Student: The target is a DNA-binding response regulator, with this sequence: MKPLVAICSQDADFYLLLSHILEVEGFSSASVSSVDDVAAMALEPRFRAIVLDCRPDNQLAQQSAWLKQDPRTSNVPCVALVHAGAEAQHLQLLRSGVDQCFVRPFAPAMLIEYLHSRLNPGRPRTRVPPSERVLTFGDVEMQIDAYRVYCAGKEIALGPLEFKLLRHMLENPQKVFSRKDLIGVAWPNTTGVSTRTVDVHISQLRKLLNESSSCAAIRTVRLAGYALEHRAG

The starting minibinder has this sequence: MIDQIEHNLEMIEDLVREYGDPAAIYLLRRVRELLEEARRAEGDEEKAELRRRARDMRDNIIQIWSYLEWKHS

In silico complex, binder last:
């Protein structure tokens, strides 16, 4: 019998995404639209966890205290998802006693491992834990499995292709990568990707590093490609 | 913005189809529909709302990508 996870979200597309991932990983899920509907889930004998999709336009972070005060739900693990920069919501969730918080964009592996650890504590892990794969270069830190990058301790947002390119450069610092090499890294199963495509993503990554890092820069090596290097200075 | 979101999604699309994940396929189609609606929309407020929704879906696609990489690593 699969543990049932109540997903409280007004975003149907996100619900479908998360419910599919949970299903593949041995959970079942139900969509609920309010904190009251979460509490009604206590009638389900398989109800084992709660996910709150906290967004600037809803009150789920504020309402989370009710879940921890209500005897029907207070002992049920509650995970909150918050947007970057939602400091007031994050603080409210801490005050409410929510069991775990993840900041978007989050790695689904972190949520899945957390749920297994709470619901199946003796389950052997078969994969490297996300927090153990960290790459650093100057003030840049990448937590590979969490899909998080920090510059000078401040998190920066990357799309999946920029993340993949930066990861490869962090694995091989100061190496010059041709555009063809970078195409092979970011689009390994795609033919016909133009060099202009990789230039666009490198430009976005360079802009983010220039704004966020005092140590790291991407240098264009004319006719050869790109390298991640220490900023002069 | 809309052109950059669509470009990023095109690069992910083959990976998502390779694994055959129905939720990722649905989300890709949904984002493309929203982008097409934004191109057809005549009001600036309607275009801005559709773009905000597309960005949220792009973030969902990032989560799918990270999950697929983790699962198949």
């Amino acid at each position: 019998m699969k543990p049932l996870v109540a997903i409280c979200s007004q975003d149907a597309d996100f619900y479908l995404l998360l419910s599919h991932i949970l299903e593949v990983e041995g959970f079942s899920s139900a969509s609920v639209s309010s904190v009251d509907d979460v509490a009604a889930m206590a009638l389900e004998p398989r109800f084992r966890a709660i996910v709150l999709d906290c967004r600037p336009d809803n009150q789920l972070a504020q309402q989370s205290a009710w879940l921890k005060q209500d005897p029907r739900t207070s002992n049920v693990p509650c995970v909150a998802l918050v947007h970057a920069g939602a400091e007031a919501q994050h603080l409210q969730l801490l005050r409410s006693g929510v069991d775990q918080c993840f900041v978007r964009p989050f790695a689904p592996a972190m949520l899945i491992e957390y749920l297994h650890s709470r619901l199946n504590p003796g389950r052997p892990r078969t994969r490297v834990p996300p927090s153990e794969r960290v790459l650093t270069f100057g003030d840049v830190e990448m937590q590979i499995d969490a899909y998080r990058v920090y510059c000078a301790g401040k998190e920066i947002a990357l799309g999946p292709l920029e993340f993949k390119l930066l990861r490869h450069m962090l694995e091989n610092p100061q190496k010059v990568f041709s555009r063809k090499d970078l195409i092979g890294v970011a689009w390994p199963n795609t033919t016909g990707v133009s060099t202009r495509t990789v230039d666009v993503h490198i430009s976005q990554l360079r802009k983010l590093l220039n704004e966020s890092s005092s140590c790291a820069a991407i240098r264009t090596v004319r006719l050869a490609g790109y390298a991640l290097e220490h900023r002069a200075g | 913005m809309i052109d950059q979101i669509e470009h990023n999604l095109e690069m992910i699309e083959d990976l998502v189809r390779e694994y055959g994940d129905p939720a990722a396929i649905y989300l890709l189609r949904r984002v493309r529909e929203l982008l097409e609606e934004a191109r057809r929309a005549e009001g600036d407020e309607e275009k801005a709302e559709l773009r905000r929704r597309a960005r949220d879906m792009r973030d969902n696609i990032i989560q799918i990508w990270s999950y697929l990489e983790w699962k198949h690593s």

Tutor: All the structures and effects on binding that we discuss are computed predictions, not measurements.

Student: What does the replacement W65I, in the binder's third helix, do?

Tutor: It is predicted to impair binding. In the starting design, W65 rests against the target's P160 and K164, and with isoleucine the binder has no reliable placement. The smaller, branched side chain probably cannot cover the surface that the indole ring spans. The starting design remains our template, the best design so far, on which the next candidate is built.

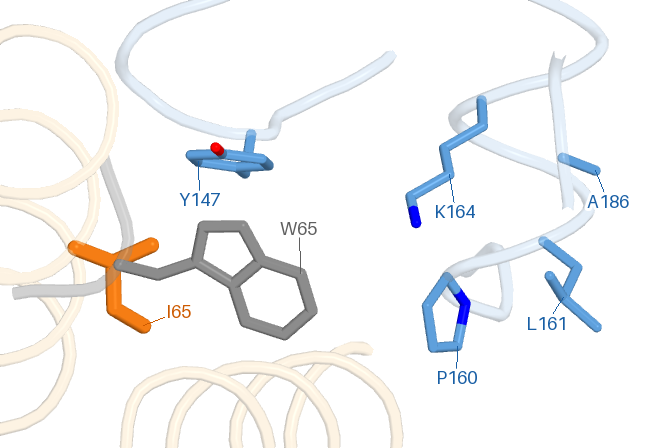
W65I is shown with the old side chain in gray, the new one in orange, and target residues including P160 and K164 in blue. Here and below, any dashes link polar atoms that lie close in one sampled model; the discussion ignores those that don't recur across predictions.

Student: What about Q63R, in the same helix?

Tutor: The modelled interaction gets weaker, so Q63 stays. The glutamine lies against the target's P108, whereas the arginine candidate yields no convincing complex. Extra length and a positive charge near the target's R104 may both be hard to accommodate.

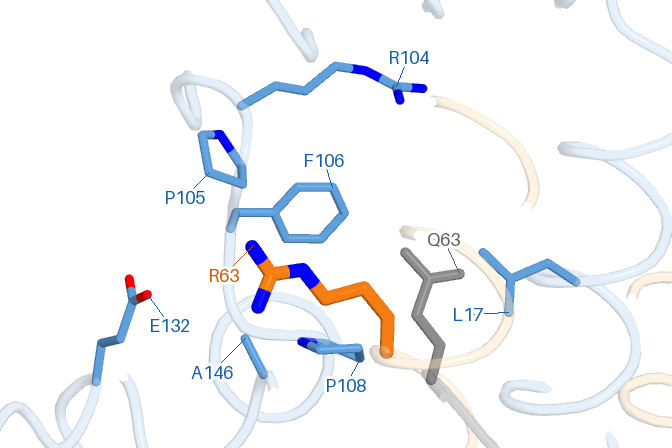
Q63R is shown near target residues R104, P105, F106 and P108.

Student: And Y67E, one turn further along?

Tutor: This candidate is predicted to bind more weakly. Y67 contacts the target's I21, E25 and P108 and hydrogen-bonds to E25. With glutamate, the binding arrangement becomes uncertain, plausibly because an aromatic ring is lost and a negative charge arrives beside E25. The template is unchanged.

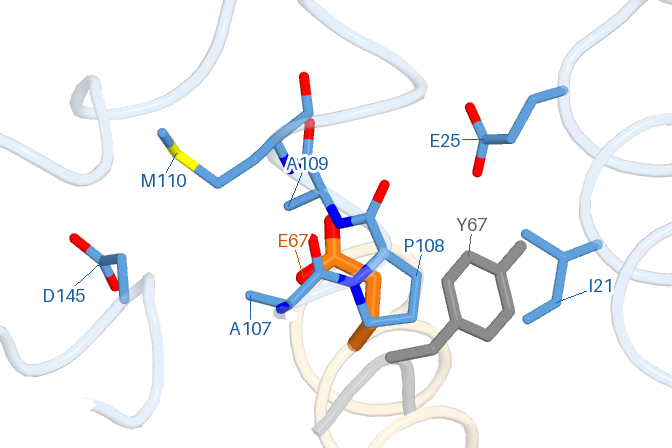
Y67E is overlaid on the template's pose, beside target residues I21, E25 and P108.

Student: How does K71Q, near the binder's C-terminus, fare?

Tutor: It is predicted to be deleterious, and we keep the lysine. K71 only grazes the target's V24 and R127, yet the glutamine candidate cannot be placed with confidence. Such faint contacts do not explain the result.

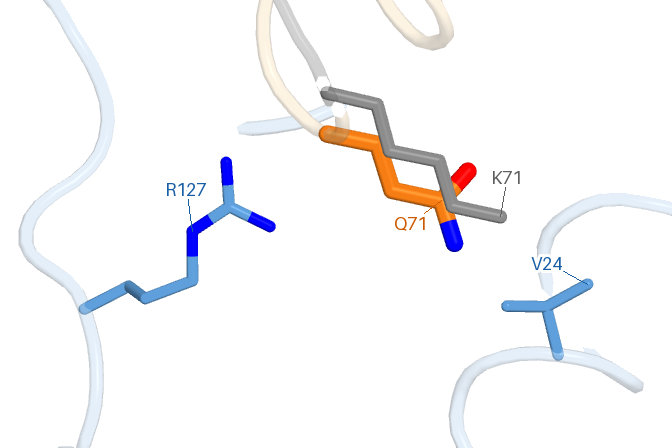
K71Q is shown with target residues V24 and R127.

Student: What happens with Y67W?

Tutor: The modelled interaction gets stronger. Tryptophan preserves the packing against the target's I21 and P108 and the hydrogen bond to E25, and also reaches H20 and V24. Its larger ring system seems to cover this mostly nonpolar patch more fully while still offering a hydrogen-bond donor. Nearby, the binder's W70 gains contact with the target's E113 and a hydrogen bond to the backbone of V128. This candidate becomes the template.

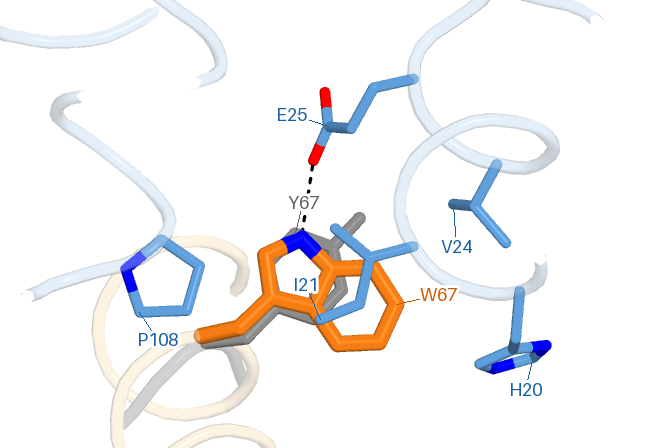
Y67W is shown among target residues H20, I21, V24, E25 and P108.

Student: What does I64L, also in the third helix, do?

Tutor: It is predicted to improve binding greatly. Both side chains sit against the target's L17, so the local contact alone does not explain the size of the effect. Elsewhere, the binder's E18 gains a salt bridge to the target's K164, and its Y26 and R30 settle against the target's D13, while W70 leaves the target's E113. Leucine branches further from the backbone and generally suits helices better than isoleucine, which may help the whole binder seat itself. I64L is carried forward.

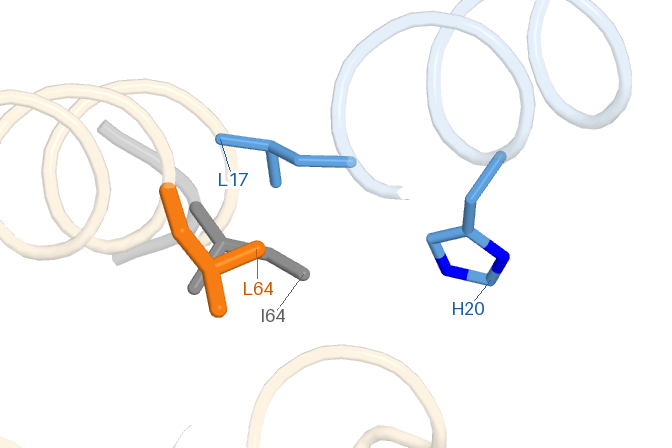
I64L is shown beside target residues L17 and H20.

Student: How about Y26L, in the second helix?

Tutor: That replacement is predicted to impair binding. Y26 lies against the target's D13 and L16 and hydrogen-bonds to D13, but leucine retains only the L16 contact. Losing the tyrosine's reach and hydroxyl probably costs more than is recovered by a new hydrogen bond from the binder's N60 to the target's R104. Y26 stays.

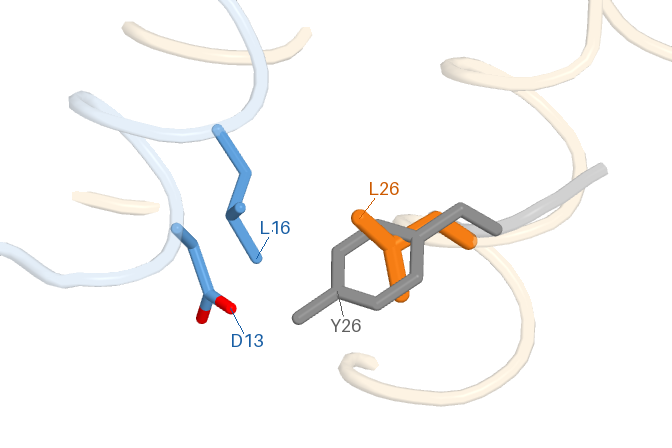
Y26L is shown with target residues D13 and L16.

Student: Back in the third helix, what comes of I62K?

Tutor: The candidate is predicted to bind more tightly. Isoleucine touches the target's P105 and Y147. Lysine gives up Y147, keeps P105 and forms a salt bridge with E155, so its hydrocarbon stem and charged tip may each find a suitable partner. The binder's N60 also gains a hydrogen bond to the target's R104, although W65 loses contact with the target's K164, and W70 its hydrogen bond to the target's V128. The template now includes I62K.

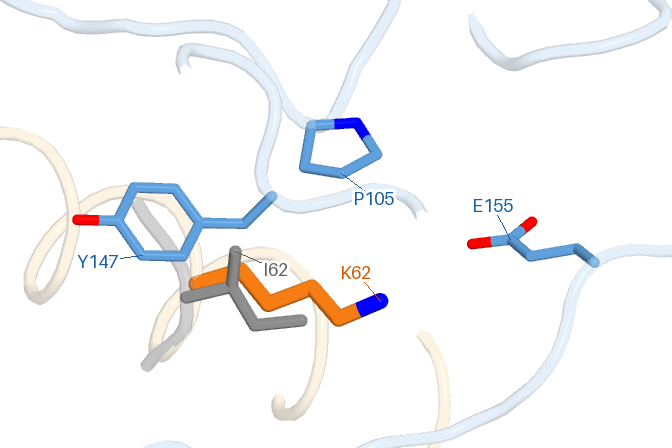
I62K is shown with target residues P105, Y147 and E155.

Student: And W70E, toward the end of that helix?

Tutor: The modelled interaction gets much weaker. W70 rests on the target's A109 and R127, with a backbone hydrogen bond to R127, and the glutamate candidate has no dependable bound arrangement. Glutamate could in principle pair with arginine, but this site appears to need the broad face of the ring. We keep W70.

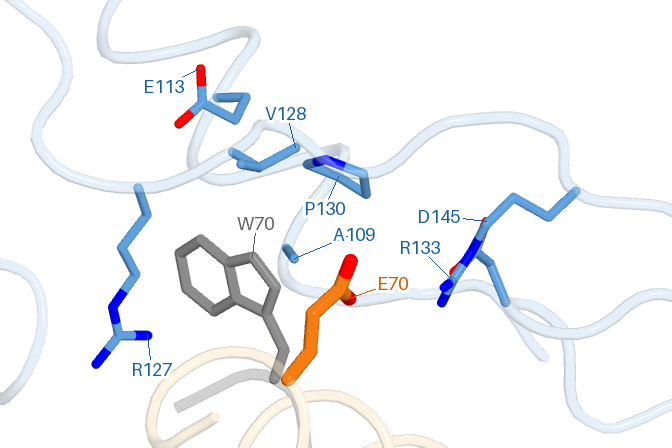
W70E is overlaid on the template's pose, near target residues A109, E113 and R127.

Student: What is the effect of K71R?

Tutor: It is predicted to be neutral. Arginine maintains the lysine's contact with the target's V24 and adds a salt bridge to E25, with no evident benefit. Given the earlier glutamine result, a long, positive side chain may be what matters here. The template retains K71.

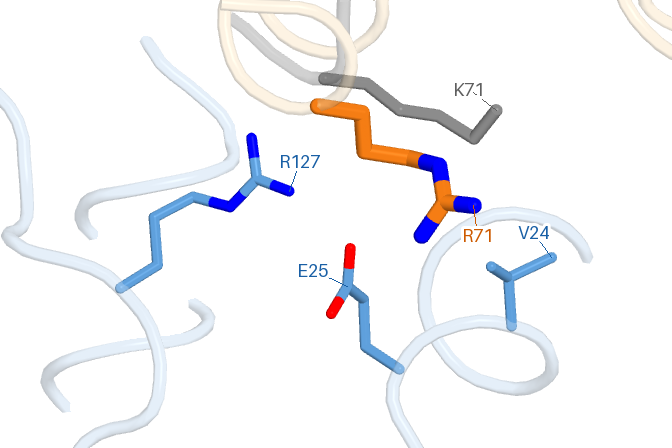
K71R is shown beside target residues V24, E25 and R127.

Student: What about H7Q, in the first helix?

Tutor: Predicted binding is about the same. Histidine just brushes the target's L158 and G159, and glutamine makes no lasting contact, which suggests a peripheral position. Elsewhere, the binder's W65 gains a hydrogen bond to the target's Y147 as S66 loses its packing there, and the binder's E69 pairs with the target's R167. The replacement is not kept.

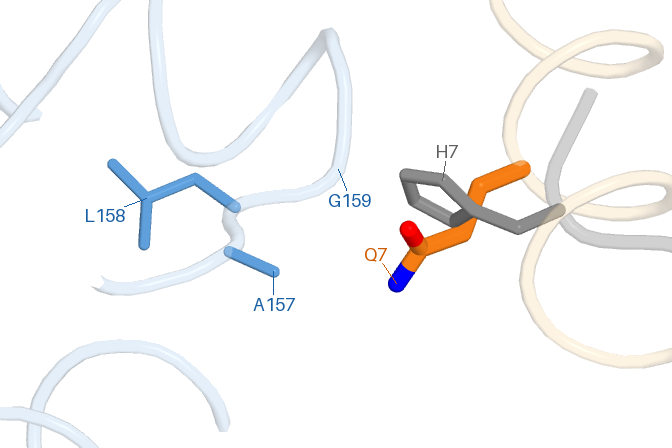
H7Q is shown near target residues A157, L158 and G159.

Student: And E18M, later in that helix?

Tutor: The modelled interaction hardly changes in strength. The salt bridge to the target's K164 gives way to methionine packing against L161 and K164, and the binder's L15 meets the target's P160. Nonpolar contact seems to compensate for the lost charge pair. E18 remains.

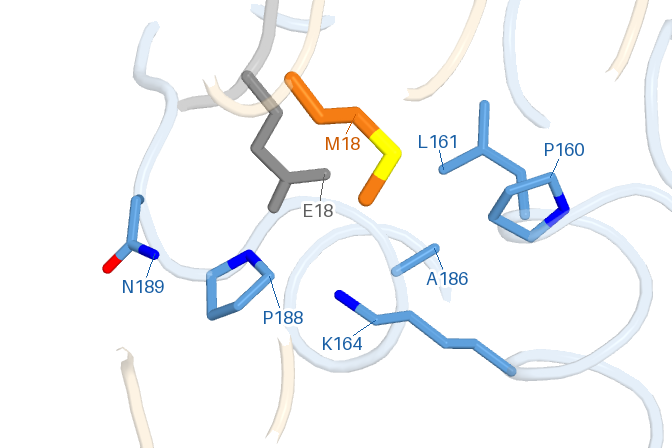
E18M is shown with target residues including P160, L161 and K164.

Student: How does N60Y, in the middle of the third helix, turn out?

Tutor: This candidate is predicted to bind about as tightly as the template, which stays as it is. Asparagine hydrogen-bonds to the target's D11 and R104 and lies against F14 and L17. Tyrosine keeps all but the R104 bond and adds packing against D11 and D13. The binder's W70 gains the target's P130, but M57 and W65 lose the target's D13 and F163, respectively. The gains and losses may simply cancel.

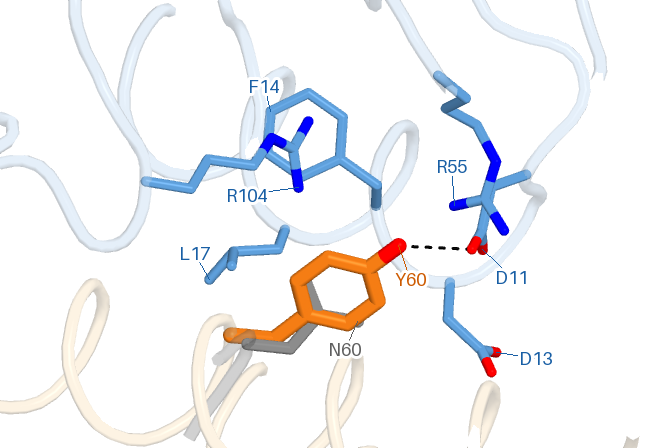
N60Y is shown among target residues D11, D13, F14, L17 and R104.

Student: What does D56Y, a turn earlier, do?

Tutor: Its predicted effect is neutral. Aspartate forms a salt bridge with the target's R55 but sits near the negatively charged D11. Tyrosine instead leans on R55 and H83. Any relief from repulsion may be offset as the binder's N60 loses its hydrogen bonds and K62 its salt bridge. We keep D56.

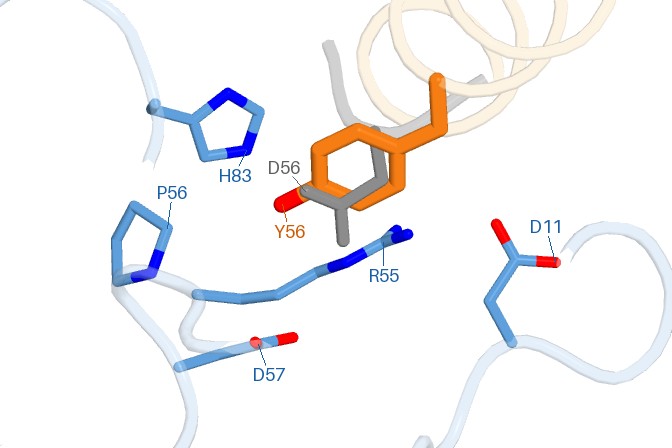
D56Y is shown near target residues D11, R55 and H83.

Student: And D59L, in the same stretch?

Tutor: It is predicted to leave binding essentially unchanged. Aspartate touches the target's P105, and leucine reaches R104 as well. The binder's K62 and W65 gain interactions with the target's Y147, and E69 with the target's R167, while K71 slips off the target's V24. This position appears to tolerate either kind of side chain, and D59 stays.

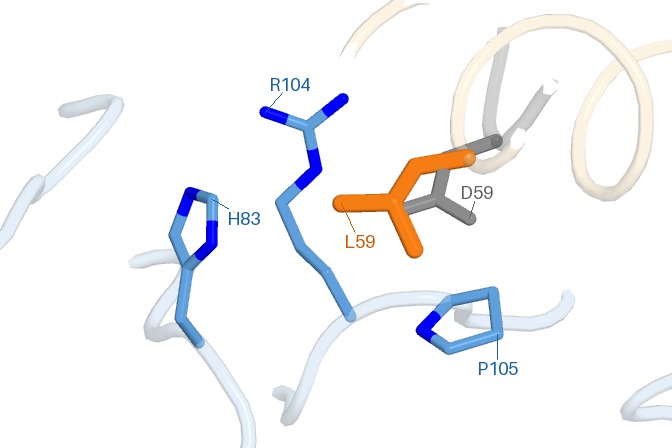
D59L is shown with target residues H83, R104 and P105.

Student: What happens with W67M?

Tutor: It is predicted to be strongly deleterious. Tryptophan spans the target's H20, I21, V24 and P108 and hydrogen-bonds to E25, whereas methionine leaves the binder without a credible placement. Taken with tyrosine and glutamate, this suggests that the site favors a broad aromatic ring with a donor group, and that hydrophobicity alone is insufficient. W67 is retained.

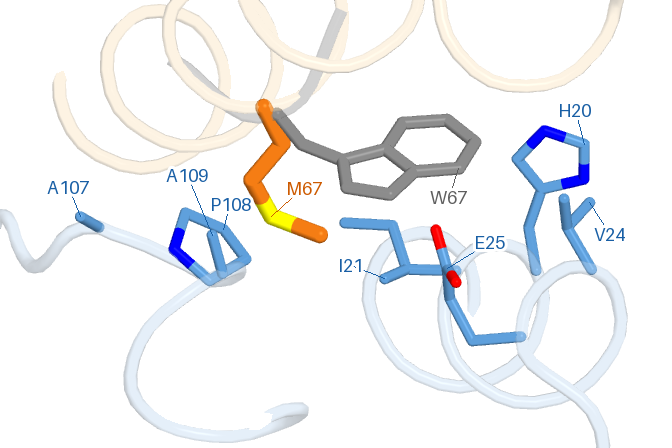
W67M is overlaid on the template's pose, among target residues H20, I21, V24, E25 and P108.

Student: Which candidate is best overall?

Tutor: The one carrying I62K+I64L+Y67W, which is predicted to bind far more tightly than the starting design. Its sequence is: MIDQIEHNLEMIEDLVREYGDPAAIYLLRRVRELLEEARRAEGDEEKAELRRRARDMRDNIKQLWSWLEWKHS

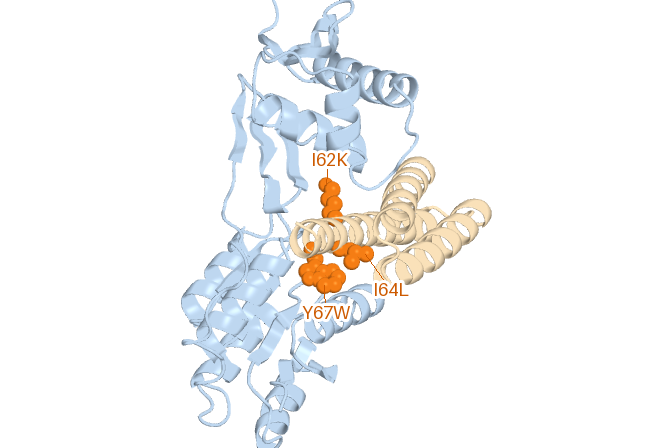
The whole final complex is shown with the target in pale blue, the binder in pale orange, and the side chains that differ from the start as orange spheres.

Student: So what does this target want from a binder?

Tutor: The predictions favor an interface carried mainly by the binder's third helix, with tryptophans on separate target patches: W65 on Y147, P160 and F163, W67 between P108 and the helix bearing H20 to E25, and W70 on A109 and R127. They also favor leucine at 64 against the target's L17, and lysine at 62 within reach of its E155. Glutamine suits 63, where in the final complex it hydrogen-bonds to the target's R104 and the backbone of F106. Tyrosine at 26 adds support at the target's D13 and L16, and either lysine or arginine serves at 71.

Binder positions 7, 18, 56, 59 and 60 tolerate the replacements tried, but added contacts there bring no clear predicted gain. The predictions argue against exchanging the interface aromatics for smaller aliphatic or acidic side chains, putting arginine at 63, or removing the positive charge at 71.